# Shaping a minibinder against Csa5

Csa5, a type I-A CRISPR-associated protein from Thermofilaceae, posed a problem of mixed chemistry. Its largely helical surface set nonpolar patches among charged side chains, so a binder had to cover the former without stranding the latter away from water.

Target sequence: MDKGTRTRNLARVLAILNVEQGSYTYIDKLSQAVSRDLALYYIREALRDYHSLVNRGFQSEEAKKTSEYVIFSELESEIELIRSIQDPVKLREELSMIAAQALAESGRLLYLEEKKATNSEKSGE

Starting binder, a 66-residue design with three helices: SRLTLEEYYRILFEGGEEVADGAMDREYLEYQYEGALYVIKTYPNDPDKVALARSYAEKAERLLNA

A model of the two together, with the target as the first chain:
Amino acid sequence: MDKGTRTRNLARVLAILNVEQGSYTYIDKLSQAVSRDLALYYIREALRDYHSLVNRGFQSEEAKKTSEYVIFSELESEIELIRSIQDPVKLREELSMIAAQALAESGRLLYLEEKKATNSEKSGE
Amino acid sequence: SRLTLEEYYRILFEGGEEVADGAMDREYLEYQYEGALYVIKTYPNDPDKVALARSYAEKAERLLNA
């Protein structure tokens, strides 16, 4: 019975990255990865792109540092979990859940974006 | 009027939802299903995004019915 934590910061990073880029490439690549090494490669590439976005896109240096600290400290444990899964079926399930969560969280961001635009249109005419 | 990168971060990392483990699989699967459908709603004319989101919506639906 799986009673693990619900924290998947990898999925949150992927969601932000894909909404910002308008491309769901990393979610798609992760869902299709045929090996642990390939999945970890795509995760590393996504984190590099996200780090670049944060360095250029955050206005507050405090928020930038907090985001980078959370990403590095908490993601290391999530990546190590992926490395430690010995059963290939369970590995595939974990990768699939990360991708599914990333897609869901991107949909939530898109929903909130639409609600903000709708409210601004009504307010501003 | 578009959300900023910092706002995306706050929404997901600081305001993220938590679900109790005992009920987590069903509520999380419903969240996953609804999010995937919203991607389709947002990009209905992008066949690659629709195909990706549809595959995950179908997977979530199958797991909900298992």

All structures and binding changes described here were predicted by computation, and none was measured. Each step made substitutions in the best binder so far, called the reference.

## The charged rim and the central helix

Step 1 combined Y8R, Y28F and G35I. Binder Tyr8 had lain against target Ile16, Val19, Glu20 and Leu109 and hydrogen-bonded to Glu113. Binder Tyr28 had bonded to target Gln101, while binder Gly35 grazed target Leu103, Ala104 and Gly107. The calculation strongly disfavored the variant and found no reliable pose. Isoleucine may have crowded the helices apart, although no substitution was isolated.

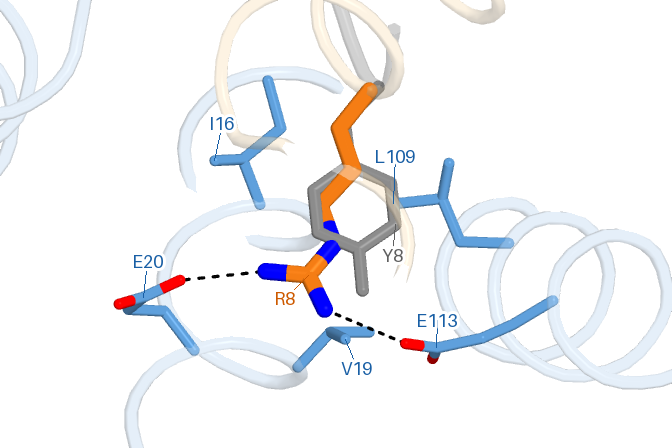
Y8R, with the old side chain gray, the new one orange, and target Ile16, Val19, Glu20, Leu109 and Glu113 blue. Only one of the repeated predictions is pictured each time, with dashes for its possible hydrogen bonds; a bond that most other predictions lack is treated as absent in the text.

Step 2 tried Y8K, Y31R and Y56L. Besides Tyr8, this replaced binder Tyr31, on target Ala104, Glu105 and Arg108, and binder Tyr56, on target Ser31, Ala99, Ala100 and Leu103. The modelled interaction got stronger, and this design became the reference. Binder Lys8 formed salt bridges with target Glu20 and Glu113, binder Arg31 paired with target Glu105 despite nearby Arg12, and binder Leu56 met target Ala100 and Gln101. Charge pairing plausibly helped, which would point to the other substitutions, or arginine's shape, in step 1.

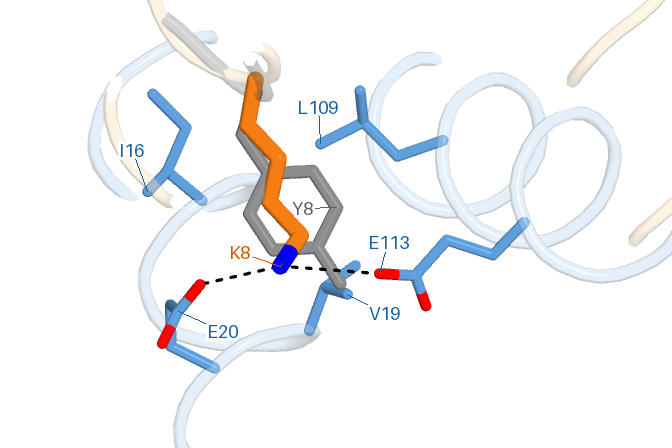
Y8K beside target Val19, Glu20, Leu109 and Glu113.

Step 3 paired Y28F with Y38D. Binder Tyr28 now rested on target Thr7, and binder Tyr38 covered target Gly107, Leu110 and Tyr111 while hydrogen-bonding to Glu114. By the model, binding was far less likely, with no dependable placement. Aspartate would have removed a broad ring and brought negative charge near target Glu114, though the missing hydroxyl at binder position 28 could also have mattered.

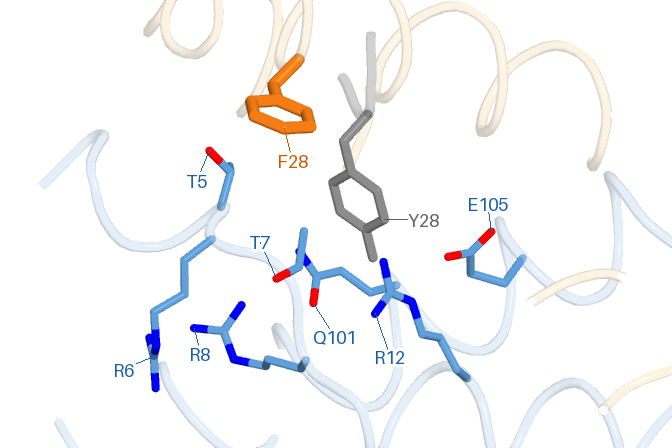
Y28F overlaid on the reference pose, near target Thr7, Gln101 and Glu105.

Step 4 introduced E6H and Y28V. Binder Glu6 had touched target Phe58 and bonded to the backbone of Gln59 and Ser60; binder Tyr28 had contacted target Thr7. The pair was predicted to weaken binding. Binder His6 lay against target Phe58 and Ala63 without those bonds, and binder Val28 scarcely reached target Thr7. Either loss could have contributed.

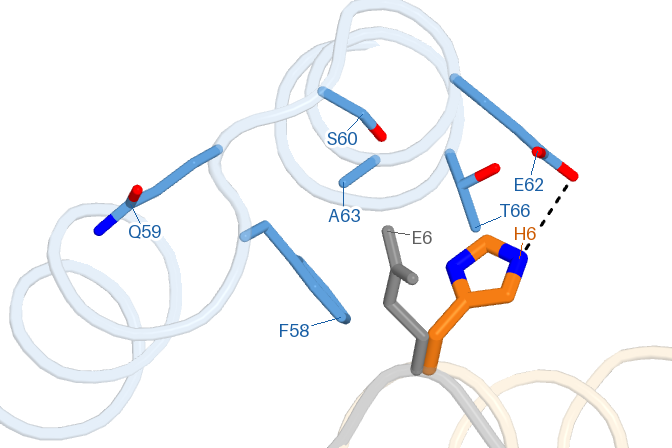
E6H near target Phe58, Gln59, Ser60 and Ala63.

## The alanine patch and its borders

Step 5 made R2K, L52K and K59R. Binder Arg2 had formed a salt bridge with target Glu113, binder Leu52 had covered target Ala99, Ala100 and Leu103, and binder Lys59 had touched target Met97. The set was predicted to be strongly deleterious. Binder Lys2 and Arg59 made only glancing contact, and binder Lys52 retained just target Leu103. A lost salt bridge and a charge on a nonpolar patch were both plausible costs.

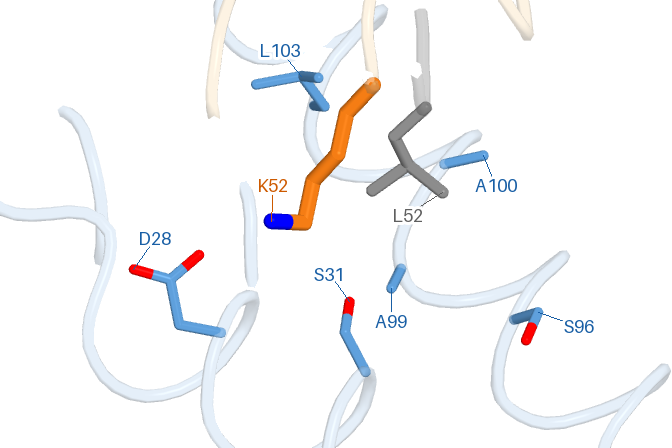
L52K beside target Ala99, Ala100 and Leu103.

Step 6 combined R31H and K49D. Binder Arg31 had paired with target Glu105, while binder Lys49 lay across target Tyr24 and Leu103 and paired with Asp28. The variant was much less likely to bind, by the model, and its position was uncertain. Both salt bridges were probably forfeited, with the new aspartate facing another acid.

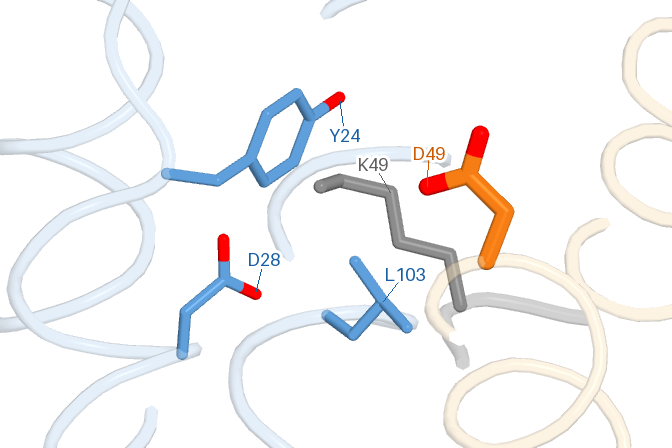
K49D overlaid on the reference pose, with target Tyr24, Asp28 and Leu103.

In step 7, Y28K and L52I replaced the binder's ring on target Thr7 and its leucine on target Ala99, Ala100 and Leu103. Predicted binding weakened sharply, and no trustworthy complex emerged. Lysine was the more drastic chemical change, but isoleucine's branching near the backbone could also have altered the fit.

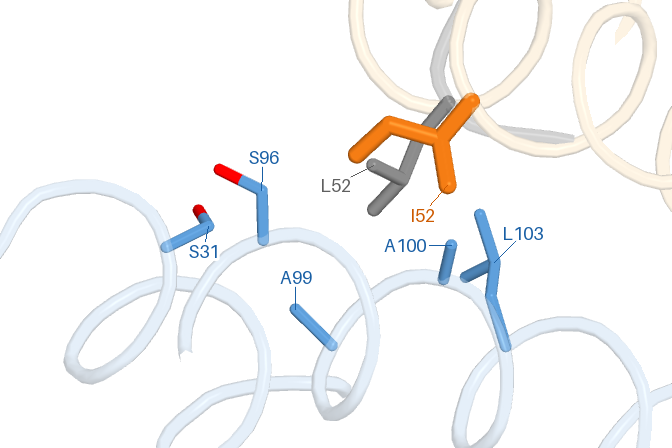
L52I near target Ala99, Ala100 and Leu103.

## The first helix and the opposite flank

Step 8 tested E6W and Y9L. Binder Glu6 had bonded to the backbone of target Gln59 and Ser60, and binder Tyr9 had rested on target Phe58 and Ser67. The result was predicted to be neutral, so the reference stayed. Binder Trp6 touched target Phe58, and binder Leu9 reached target Ile16, Tyr50 and Phe58. New nonpolar contact may have offset the lost bonds, which were evidently dispensable in this combination.

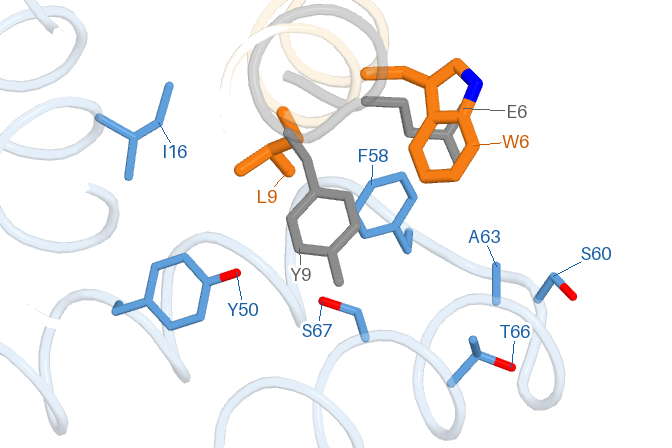
Y9L and E6W around target Ile16, Tyr50, Phe58 and Ser67.

Step 9 brought L3F and Q32R. Binder Leu3 had touched target Glu113 and bonded to it through the backbone; binder Gln32 had contacted target Gln101 and hydrogen-bonded to Glu105. The calculation heavily disfavored the pair and could not settle on a pose. Both replacements were larger, so crowding was possible, even with an acid available for the arginine.

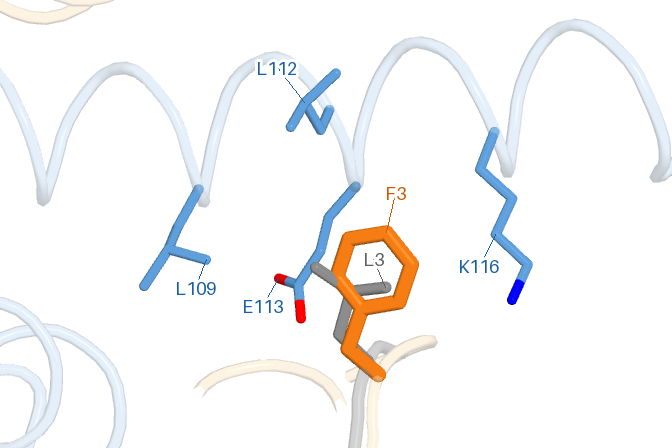
L3F near target Leu109, Leu112, Glu113 and Lys116.

Step 10 made E34Q, Y38F and Y43Q. Binder Glu34 had paired with target Arg108, binder Tyr38 had bonded to target Glu114, and binder Tyr43 had leaned on target Tyr24. The modelled interaction became much weaker. Binder Phe38 kept the packing but lacked the hydrogen bond, Gln34 had no stable partner, and Gln43 still touched target Tyr24. The missing polar links offered a likely explanation.

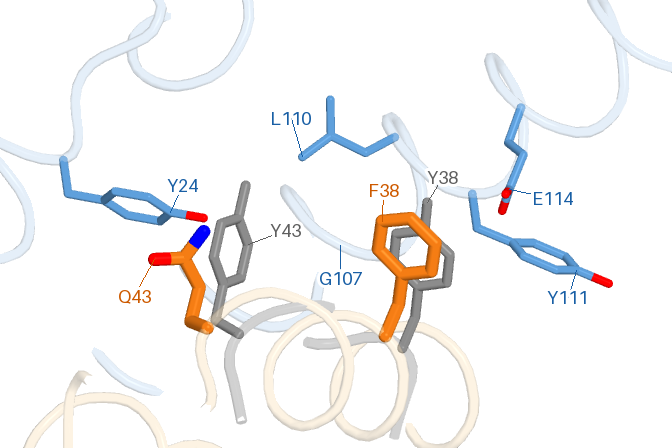
Y38F and Y43Q with target Tyr24, Leu110, Tyr111 and Glu114.

Step 11 combined S1Y, G35I and V39G. Binder Ser1 had brushed the target around Ala117, binder Gly35 had lightly touched target Ala104, Gly107 and Arg108, and binder Val39 had sat on target Leu103. The trio was predicted to be highly deleterious, leaving no credible pose. Bulk at binder position 35 was again suspect, as was replacing valine with helix-loosening glycine.

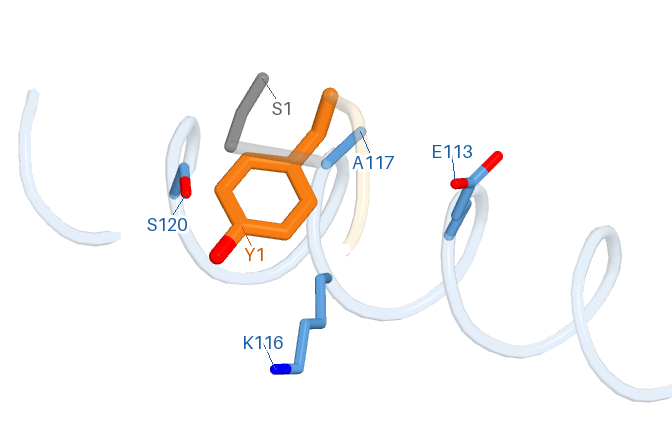
S1Y beside target Glu113, Lys116, Ala117 and Ser120.

## The loops and the target's N-terminal region

Step 12 tried F13Y, L52I and A53M. Binder Phe13 had nestled among target Asn9, Arg12, Ile16 and Ile71, binder Leu52 had covered the alanine patch, and binder Ala53 had grazed target Leu103. Predicted binding was essentially unchanged, and the reference was retained. Binder Tyr13 occupied much the same site, Ile52 kept only target Ala100, and Met53 spread over target Ala100, Leu103 and Ala104. Methionine may have compensated for isoleucine, whose tolerance here cast suspicion on Y28K in step 7.

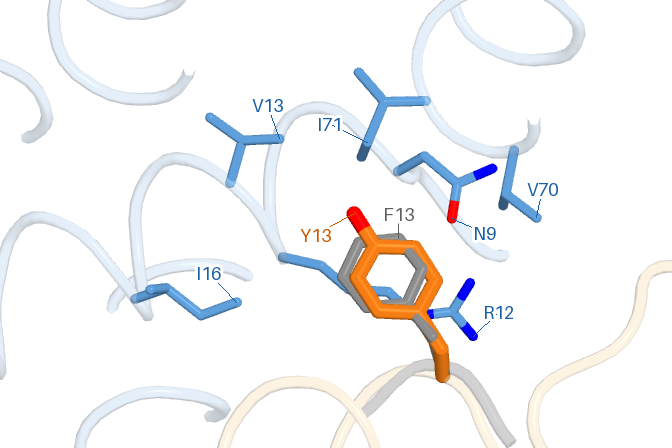
F13Y among target Asn9, Arg12, Ile16, Val70 and Ile71.

Step 13 paired E18D with D48Q. Binder Glu18, in a loop, had lacked a steady partner, and binder Asp48 had hardly reached target Gln32. The calculation favored the pair, which entered the reference. Binder Asp18 met target Arg6 and hydrogen-bonded to the backbone and side chain of Thr7, while binder Gln48 bonded to target Ser31 and Gln32. The shorter acid and the longer amide each seemed better matched to their neighbors, so the credit could not be divided.

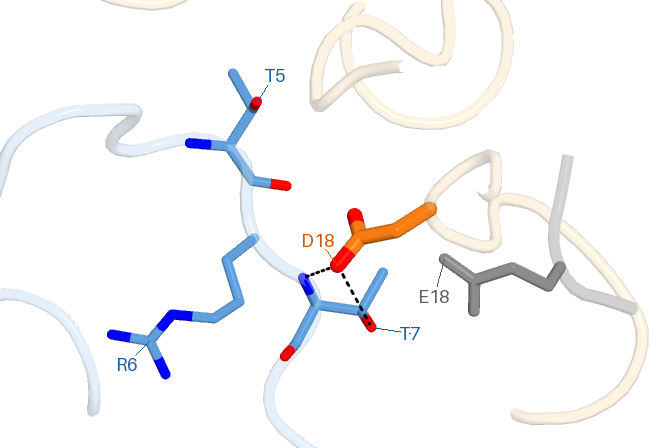
E18D near target Thr5, Arg6 and Thr7, with the old binder overlaid on the new pose.

Step 14 introduced F13Q and L29F. Binder Phe13 had filled the space among target Asn9, Arg12, Ile16 and Val70, and binder Leu29 had skimmed target Thr5. By the model, this variant was far less likely to bind. Binder Phe29 gained contact with target Thr5, but binder Gln13 hardly engaged its surroundings. Since tyrosine had been tolerated, the site probably needed a ring's bulk.

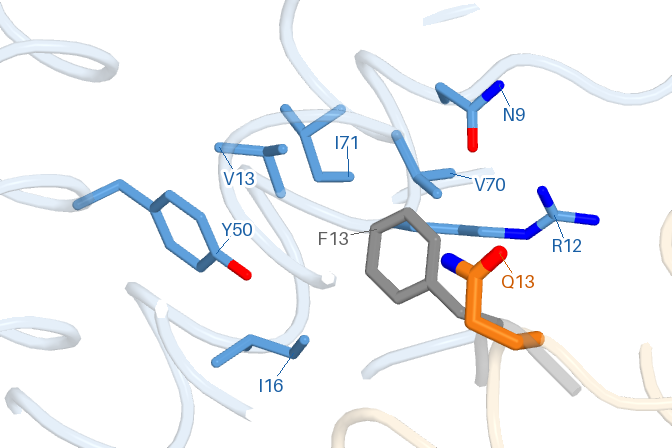
F13Q among target Asn9, Arg12, Ile16 and Val70.

Step 15 made V19L and Y43L, both in loops. Binder Val19 had no lasting target contact, and binder Tyr43 had rested on target Tyr24. These were predicted to strengthen binding and were carried forward. Binder Leu19 also lacked a steady partner, and binder Leu43 kept target Tyr24. Elsewhere, binder Ser1 reached target Ala117 and binder Phe13 traded target Val70 for Ile71. The contacts did not clearly explain the gain.

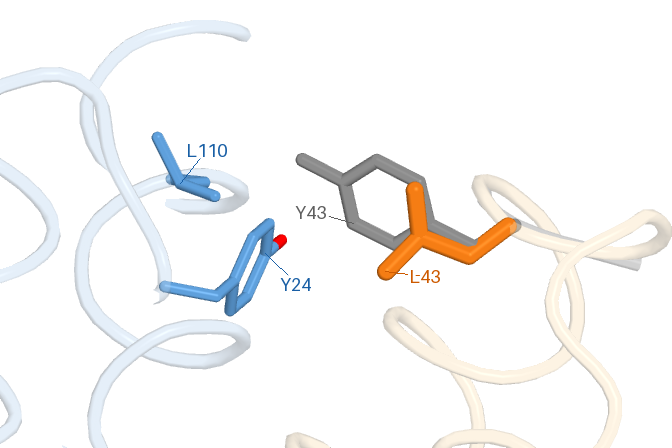
Y43L with target Tyr24 and Leu110.

## Where the helices meet

Step 16 combined Y38R and L63N. Binder Tyr38 had spanned target Gly107, Leu110, Tyr111 and Glu114, and binder Leu63 had touched target Thr5. The pair was strongly disfavored by the calculation, with no convincing bound arrangement. Arginine might have paired with target Glu114 but probably made a poor cover for the patch; asparagine also removed nonpolar surface.

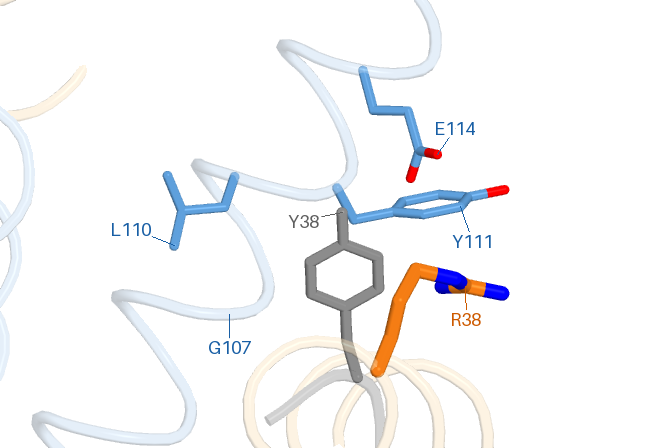
Y38R overlaid on the reference pose, beside target Gly107, Leu110, Tyr111 and Glu114.

Step 17 tested L5I and Y38Q. Binder Leu5 had contacted target Glu20, Leu53, Gly57 and Phe58, while binder Tyr38 held the same patch as before. The modelled interaction got much weaker. Binder Ile5 kept those partners and added target Ile16, whereas binder Gln38 lost target Leu110 and Glu114. That made the tyrosine's removal the likelier cause.

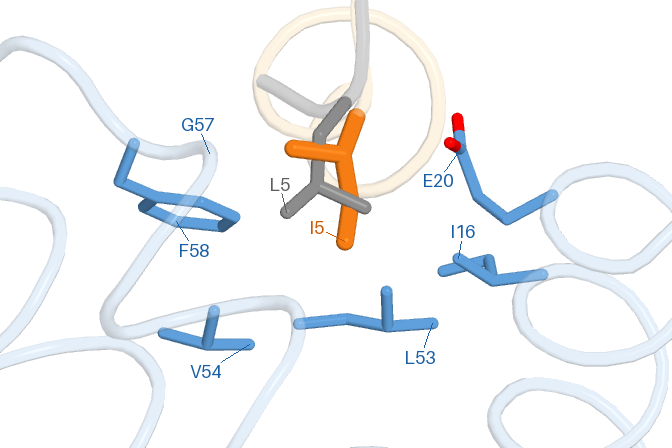
L5I among target Ile16, Glu20, Leu53, Gly57 and Phe58.

Step 18 made G35Q and K59R. Binder Gly35 had lain close to target Leu103, Ala104, Gly107 and Arg108, and binder Lys59 now paired with target Asp2 and touched Gly4. Binding was predicted to weaken greatly, and the pose could not be established. Like isoleucine, glutamine may not have fitted between the helices, although K59R had also appeared in another heavily disfavored variant.

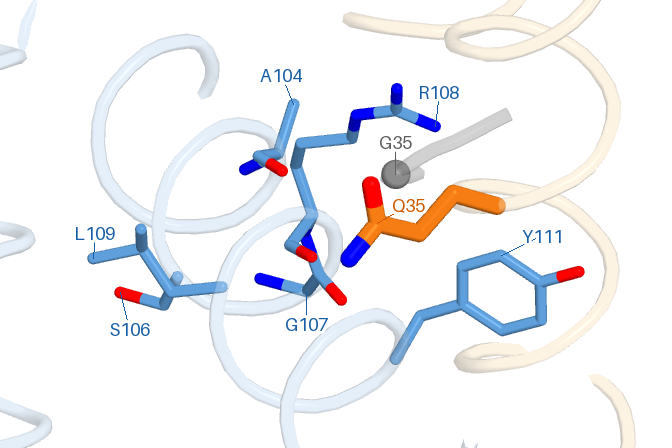
G35Q overlaid on the reference pose, near target Ala104, Gly107 and Arg108.

## What the Csa5 surface asks for

The best design came from step 15 and carried Y8K, E18D, V19L, Y31R, Y43L, D48Q and Y56L. By the model, it was far more likely to bind than the start, and its interface was predicted with confidence.

Final sequence: SRLTLEEKYRILFEGGEDLADGAMDREYLERQYEGALYVIKTLPNDPQKVALARSLAEKAERLLNA

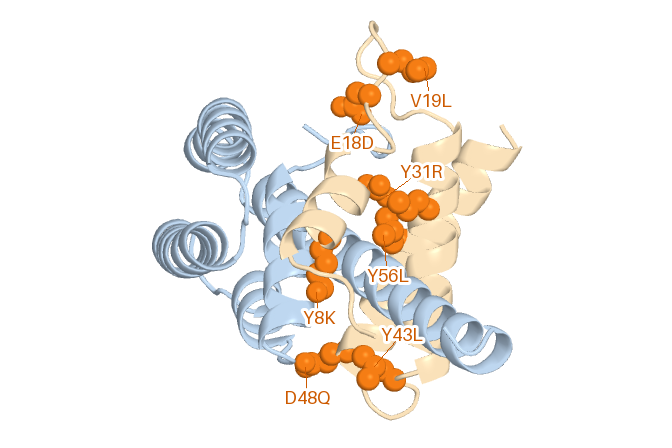
The whole final complex, with the target pale blue, the binder pale orange, and side chains differing from the start as orange spheres.

The predictions favored nonpolar packing bordered by matched charges. Binder Leu5 and Leu12 covered the region around target Phe58 and Ile16, with an aromatic ring at binder position 13 beside target Arg12. Leucines at binder positions 52 and 56 suited target Ala100, and another at 43 suited target Tyr24. Binder Tyr38 supplied both a ring for target Leu110 and Tyr111 and a hydroxyl for Glu114.

Around these, the favored designs placed binder Lys8 at target Glu20 and Glu113, binder Arg31 at target Glu105, binder Glu34 at target Arg108, and binder Lys49 at target Asp28. Binder Asp18 and Gln48 added hydrogen bonds to target Thr7 and Gln32.

The calculations argued against enlarging binder Gly35, replacing Tyr28 or Tyr38, putting glutamine at 13 or lysine at 52, and removing salt bridges. Because substitutions always came in groups, these preferences remained inferences from predicted outcomes.